A glutamine on a helix of the bacterial UPF0102 protein DespoDRAFT_02889 sits at the heart of this binding site, meeting both backbone and side chains of a nanobody's CDR1 loop. CDR2 lies along the same helix, while CDR3 pairs with a nearby target strand.

Target sequence: MSLGGIALGKKGERAARKLLLSRGYKILESNYSTPQFEIDIIARDVDTLCFIEVKTRTGVKKGLPREGVTTAKQKKIIMGAQYYLSLNKITNTRLRFDVVEVLYKDASHTACDITVIPNAFQGS

Starting nanobody: QVQLVESGGALVQPGGSLRLSCAASGFTSIISQMRWYRQAPGKEREWVAYIRLFDGSTSYEDSVKGRFTISRDDARNTVYLQMNSLKPEDTAVYYCAKLYLTPEGELTESWGQGTQVTVSS

This is the structural model for those sequences.
């Protein structure tokens, strides 16, 4: 059975959160969004504050570089991070922008590979 | 290294106005905010106003909202705090600060030495 885009994205986000938790991340926020910006997951990886985009895909591509987050999406994530930092009065911490790629092997969406890509883009 | 120099502090009467300036030099990043804090004698430092350099959006502490305005001049790398309708409780040393992300991934805040604002009752 295949899933629609919204349902597949939500399934991918649940899988990403489970993996991050299993690796010792502390989840701080899920689906942190406003009409102007959104961040899929905000988490701590030990002492590092991570702003995480989850990308969910179906299919197999061998030997190809993984696609990055678009410039437009990066700007939205950076904007959301700045609001989060202001509202929570955060200073003096390590900070990183990560991607978690959830790759389902076929349209059944029963098995996936999950890759965490630290520092997928820079906020500096 | 980020360096910040505040200026414009003075003695004013209640109801008066002042404009503070903060000249910044050194490292700049996309994730940057300029901030004003203040500290009255014997009190902890408290925030006053933020400006997010990415999009120019601002935030104010409730007690100064409507009276104080933070603004910037990107060409001069300078941030201002316009203070209107000053009250004796606004008496403090005002500090400019910059929050920024280093290339090494450290979110860091630096601040200047401060400028004294005194509102006589």
């Amino acid at each position: 059975m295949s899933l629609g885009g919204i349902a597949l994205g939500k399934k991918g986000e649940r899988a990403a959160r489970k993996l991050l938790l299993s690796r010792g991340y502390k989840i701080l926020e899920s689906n942190y969004s406003t009409p102007q910006f959104e961040i899929d997951i905000i988490a701590r990886d030990v002492d590092t504050l991570c702003f995480i985009e989850v990308k969910t895909r179906t299919g197999v591509k061998k030997g190809l570089p993984r696609e990055g987050v678009t410039t437009a999406k990066q700007k939205k994530i950076i904007m959301g991070a700045q609001y989060y930092l202001s509202l929570n009065k955060i200073t003096n911490t390590r900070l990183r922008f990560d991607v978690v790629e959830v790759l389902y092997k076929d349209a059944s969406h029963t098995a996936c590979d999950i890759t965490v890509i630290p520092n997928a883009f820079q906020g500096s | 290294q980020v360096q910040l120099v505040e200026s414009g502090g003075a003695l004013v009467q209640p109801g008066g106005s002042l404009r503070l300036s903060c000249a910044a030099s050194g490292f700049t990043s996309i994730i940057s905010q300029m901030r004003w804090y203040r500290q009255a004698p014997g009190k902890e430092r408290e925030w006053v106003a933020y400006i997010r350099l990415f999009d120019g959006s601002t935030s104010y502490e409730d007690s100064v909202k409507g009276r104080f305005t933070i603004s910037r001049d990107d060409a001069r790398n300078t941030v201002y705090l316009q203070m209107n309708s000053l009250k004796p409780e606004d008496t403090a040393v005002y500090y400019c600060a910059k929050l920024y992300l280093t290339p090494e991934g450290e979110l860091t805040e630096s601040w200047g030495q401060g400028t004294q604002v005194t509102v006589s009752s």

All structures and binding effects here are inferred by computation, and none has been measured. Residues are numbered sequentially along each chain, without an antibody numbering scheme. Every mutation is in the binder, and each variant is compared with the incumbent, the best design so far.

## Variant 1: L99E

In CDR3, Leu99 rests against the target's Thr91. What does L99E do to predicted binding?

It is expected to reduce affinity. The variant cannot be placed reliably on the target, so its contacts are unknown, but a charge may be costly in a spot sheltered enough for leucine.

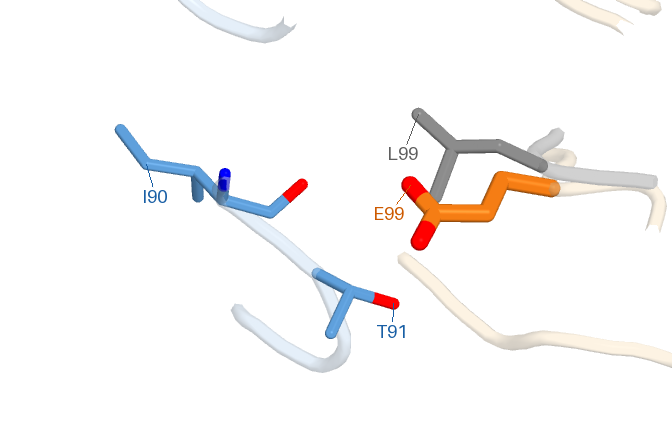
L99E laid onto the earlier pose near target Ile90 and Thr91, with the old side chain gray, the new one orange and target residues blue. Throughout, dashed lines are the polar contacts of just the one model drawn; only those that persist from model to model count as bonds in the text.

## Variant 2: E109H

Glu109 of CDR3 only grazes the target's Thr91 and Asn92. How does E109H fare?

Affinity is expected to fall, and no dependable pose emerges. Histidine removes a negative charge and adds a ring, but the glutamate's faint contacts do not explain the loss.

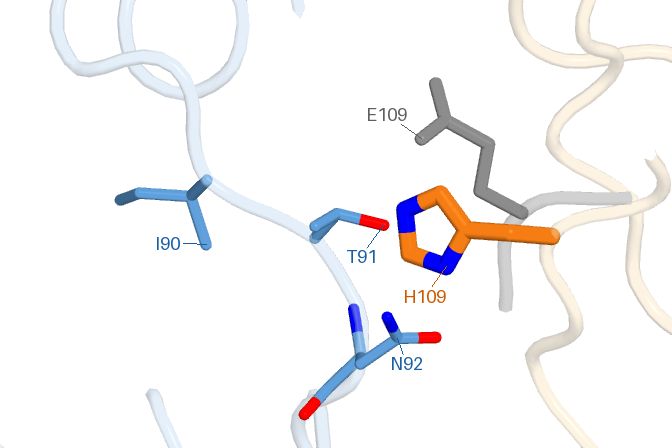
E109H laid onto the earlier pose beside target Ile90, Thr91 and Asn92.

## Variant 3: R35S

Arg35, in CDR1, lightly brushes the target's Leu85 and Ile90. What follows from R35S?

The mutation is expected to reduce affinity, and it leaves the binding position uncertain. Serine may be too short to span a gap that arginine can cross.

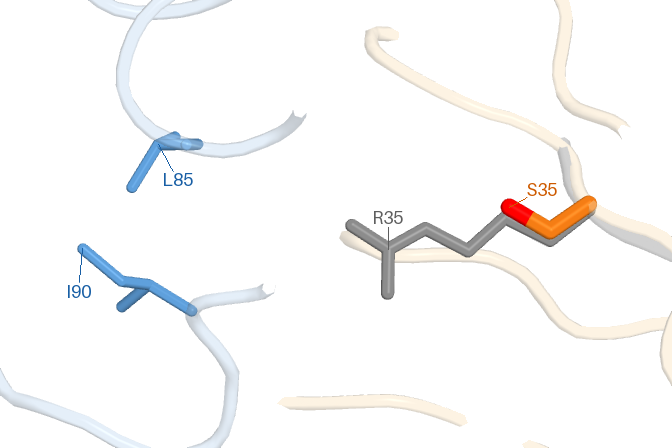
R35S laid onto the earlier pose near target Leu85 and Ile90.

## Variant 4: L107H

Leu107 of CDR3 nestles among the target's Leu85, Ile90, Thr93 and Leu95, and pairs its backbone with target Asn92 and Thr93. What is the effect of L107H?

Lower affinity is expected, with no trustworthy pose to inspect. A polar ring probably suits this largely hydrophobic pocket less well than leucine.

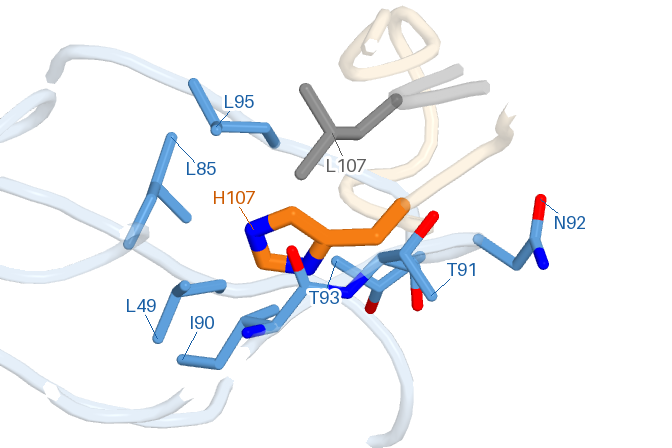
L107H laid onto the earlier pose among target residues including Leu85, Ile90, Thr93 and Leu95.

## Variant 5: L101I

Leu101 of CDR3 lies against the target's Leu95 and Gly123. How does its isomer compare, in L101I?

Isoleucine is expected to reduce affinity, so the starting design remains the incumbent. No reliable pose is found. Since size and hydrophobicity hardly change, branching closer to the backbone is the likely difficulty.

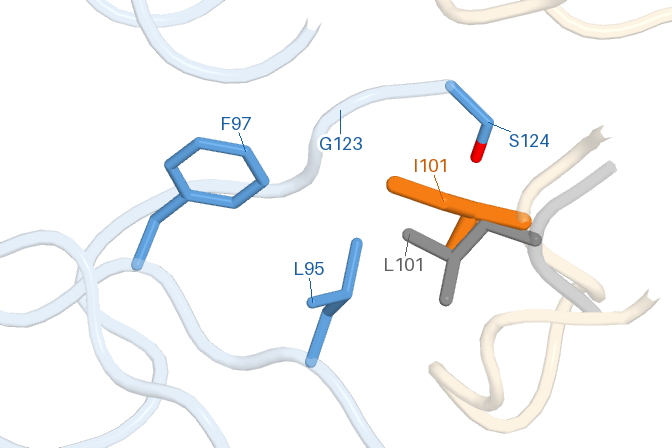
L101I with target Leu95, Phe97, Gly123 and Ser124.

## Variant 6: E106Y

Glu106 of CDR3 forms a salt bridge with the target's Arg94. What happens with E106Y?

It is expected to enhance affinity and is carried forward. Tyr106 lies against target Thr93 and Arg94, and the binder's Leu101 gains contact with target Ser124. A broad ring covering the strand may be worth more than a salt bridge that competes with water.

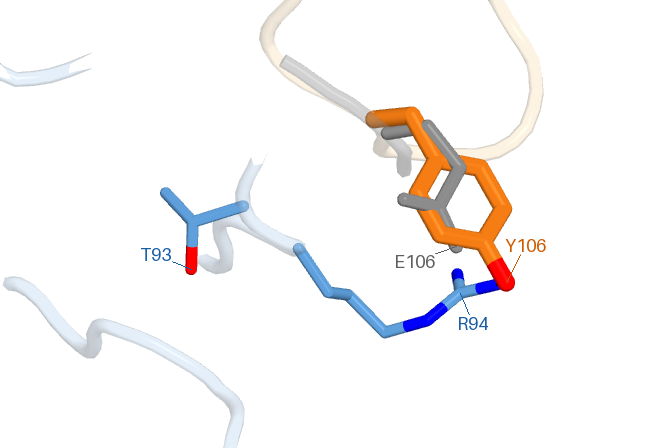
E106Y beside target Thr93 and Arg94.

## Variant 7: T102S

Thr102 of CDR3 just reaches the target's Ser124. What comes of removing a methyl group with T102S?

The change is expected to reduce affinity. Serine keeps the same glancing contact, while the binder's Ile31 loses its packing against target Leu85. An effect on loop shape is possible, though the local contacts offer no explanation.

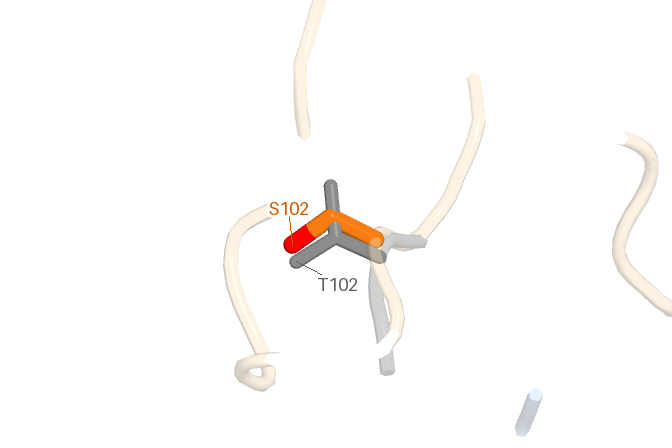
T102S, with no target residue close enough to be drawn.

## Variant 8: I30F

Ile30 of CDR1 touches the target's Ile78 and Gly123, and its backbone hydrogen-bonds to target Gln82. Which way does I30F shift the prediction?

Affinity is expected to drop. Phe30 nevertheless keeps those contacts, reaches target Ser124 and adds a backbone hydrogen bond with Gly123. The contacts do not account for the result, although the rigid ring might strain the loop.

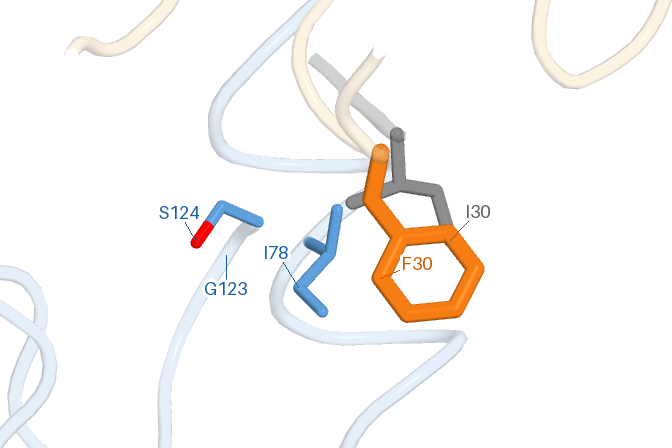
I30F with target Ile78, Gly123 and Ser124.

## Variant 9: R52I

In CDR2, Arg52 leans on the target's Gln82 and Tyr83 and hydrogen-bonds to its Ser86. What does R52I bring?

It is expected to enhance affinity, and the variant becomes the incumbent. Ile52 keeps the packing without the hydrogen bond. Elsewhere, binder Ile30 gains target Phe97, binder Ile31 loses target Leu95 and Phe97, and binder Leu101 loses target Gly123. A compact nonpolar side chain may cover the helix without the cost of partly burying a flexible, charged one.

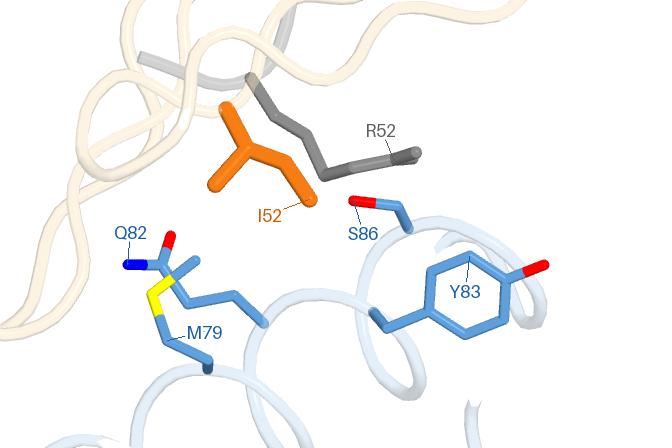
R52I with target Met79, Gln82, Tyr83 and Ser86.

## Variant 10: I30R

The binder's Ile30 now touches target Phe97 and Gln122, with its backbone still bonded to target Gln82. How does I30R compare?

Enhanced affinity is expected, and the mutation is kept. Arg30 retains the Gln82 bond, packs against target Ile78 and Gly123, and hydrogen-bonds to target Gln74 and the Gln122 backbone. Its own backbone pairs with Gly123. Binder Ile31 regains target Leu95 and Phe97, and binder Ser29 meets target Ser124. Phenylalanine also made the Gly123 bond, so arginine's advantage more plausibly lies in its flexibility and polar tip.

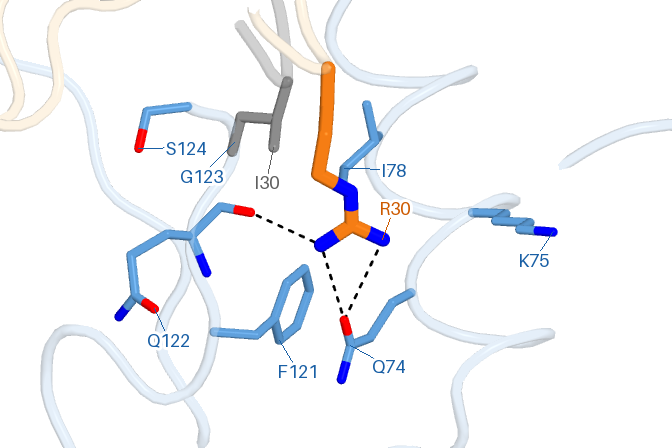
I30R among target residues including Gln74, Ile78, Gln122 and Gly123.

## Variant 11: F54L

Phe54 of CDR2 sits against Met79 on the target helix. What results from F54L?

Affinity is expected to stay about the same, and the incumbent keeps phenylalanine. Leucine still touches Met79, though binder Arg35 loses a hydrogen bond to the target's Ile90 backbone. This contact seems not to require an aromatic ring.

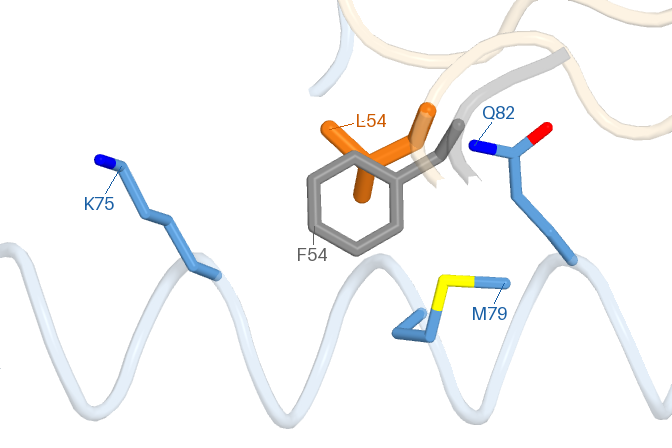
F54L with target Lys75, Met79 and Gln82.

## Variant 12: L101P

The binder's Leu101 now contacts target Leu95, Gly123 and Ser124. What does L101P do?

Proline is expected to reduce affinity greatly, and the complex can no longer be modelled with confidence. It has less reach than leucine, restricts the backbone and lacks an amide hydrogen, so it may disturb both the packing and the shape of CDR3.

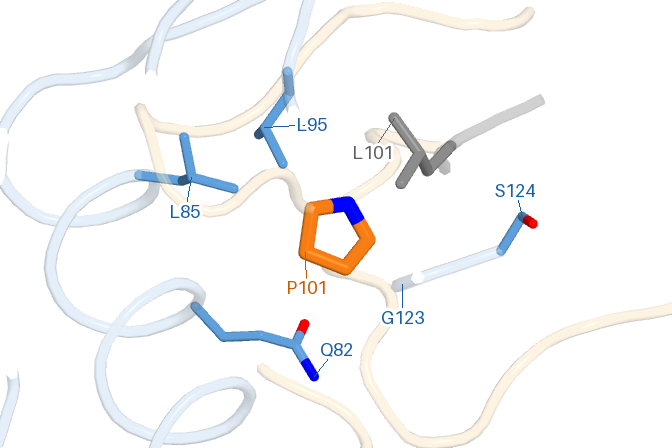
L101P laid onto the earlier pose near target Gln82, Leu85, Leu95, Gly123 and Ser124.

## Variant 13: S32T

Ser32 of CDR1 hydrogen-bonds through its backbone to the target's Gln82. How does S32T fare?

A reduction in affinity is expected. The bond survives and binder Arg30 gains target Ser124, but binder Leu99 loses contact with target Leu85. The added methyl group may nudge the neighboring loops out of register.

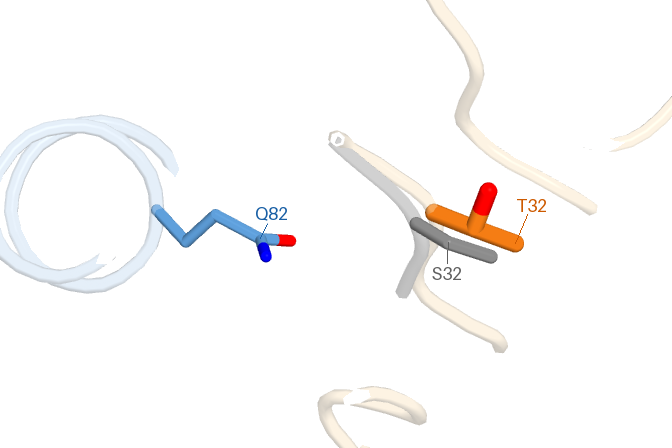
S32T beside target Gln82.

## Variant 14: S57T

Ser57 of CDR2 touches the target's Tyr83 and hydrogen-bonds to it. What is the effect of S57T?

Predicted affinity is essentially unchanged, so serine stays. Thr57 makes no consistent contact with the target, which suggests that the serine's hydrogen bond contributes little overall.

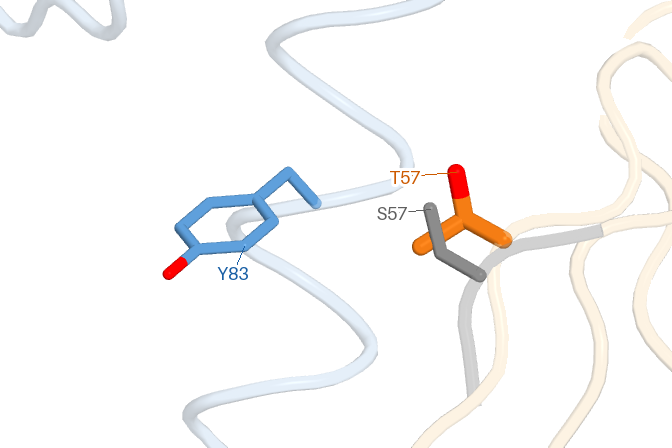
S57T beside target Tyr83.

## Variant 15: L101I

The binder's Leu101 still lies against target Leu95, Gly123 and Ser124. How does L101I behave now that the incumbent carries I30R+R52I+E106Y?

Again it is expected to reduce affinity. This time there is a usable pose, with Ile101 touching the same residues. Binder Arg30 gains target Ser124, while binder Arg35 loses its bond to the target's Ile90 backbone. Together with the proline result, this suggests that leucine's exact shape matters.

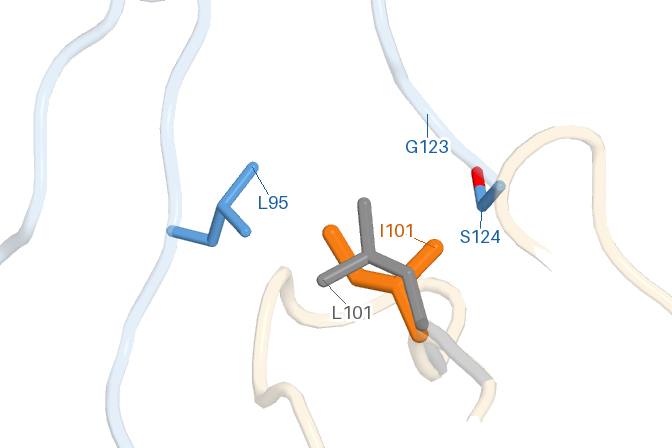
L101I with target Leu95, Gly123 and Ser124.

## Variant 16: R35A

In the incumbent, Arg35 hydrogen-bonds to the target backbone at Leu85 and Ile90. What follows from R35A?

Affinity is expected to fall sharply, and no reliable pose remains. Like serine earlier, alanine probably cannot replace a long side chain able to donate hydrogen bonds to distant backbone carbonyls.

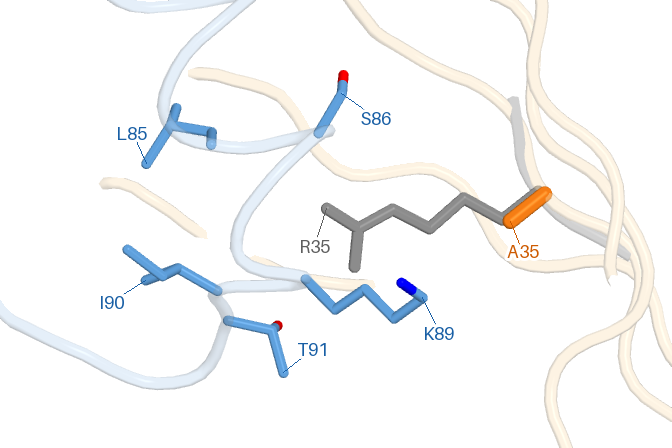
R35A laid onto the earlier pose near target Leu85, Ser86, Lys89, Ile90 and Thr91.

## Variant 17: Q33D

Gln33 of CDR1 hydrogen-bonds to the target's Ser86 and to the backbone of its Gln82. What happens with Q33D?

The mutation is expected to enhance affinity and is retained. Asp33 keeps only the Ser86 bond. Binder Ile31 gains target Ile78 and Gly123 but loses Leu95, while binder Arg30 gains target Ser124 and gives up its bonds to Gln74 and Gln82. The shorter side chain may let CDR1 settle more comfortably, though these mixed changes do not establish why.

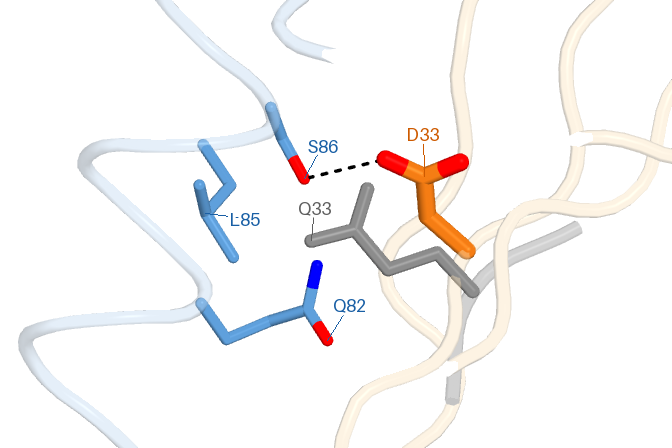
Q33D with target Gln82, Leu85 and Ser86.

## What the target asks of a binder

The best design in the series carries I30R+Q33D+R52I+E106Y and is expected to have far higher affinity than the start.

Final nanobody: QVQLVESGGALVQPGGSLRLSCAASGFTSRISDMRWYRQAPGKEREWVAYIILFDGSTSYEDSVKGRFTISRDDARNTVYLQMNSLKPEDTAVYYCAKLYLTPEGYLTESWGQGTQVTVSS

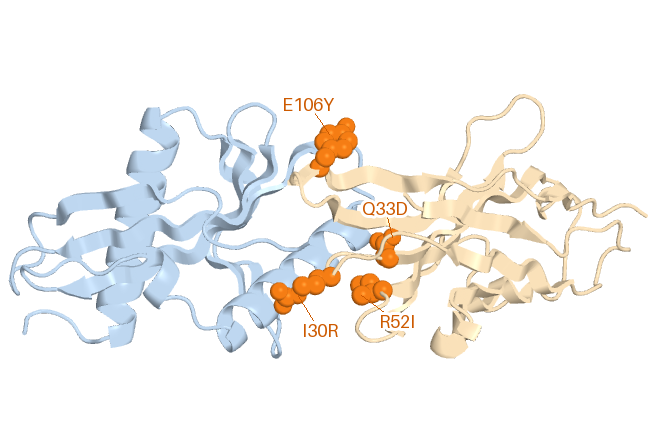
The whole final complex, with the target pale blue, the binder pale orange and the side chains that differ from the start as orange spheres.

Along the target strand, the predictions favor a CDR3 that pairs its backbone through Gly105 and Leu107 and places leucines at 99, 101 and 107. At binder position 106, they prefer a tyrosine lying over target Arg94 to a glutamate pairing with it.

Along the helix, binder Ile31 packs against target Ile78, Gln82 and Leu85. The favored binder has a short hydrogen-bond acceptor at 33 facing target Ser86, a compact nonpolar residue at 52, and phenylalanine or leucine at 54 against target Met79. Arginine is preferred at binder position 35, where it reaches the target backbone at the end of the helix, and at 30, although its modelled contacts there vary.

The predictions argue against glutamate at binder position 99, histidine at 107 or 109, isoleucine or proline at 101, phenylalanine at 30 and short side chains at 35. They also favor leaving the binder's Ser32 and Thr102 alone, since adding a methyl group to the first or removing one from the second is expected to reduce affinity.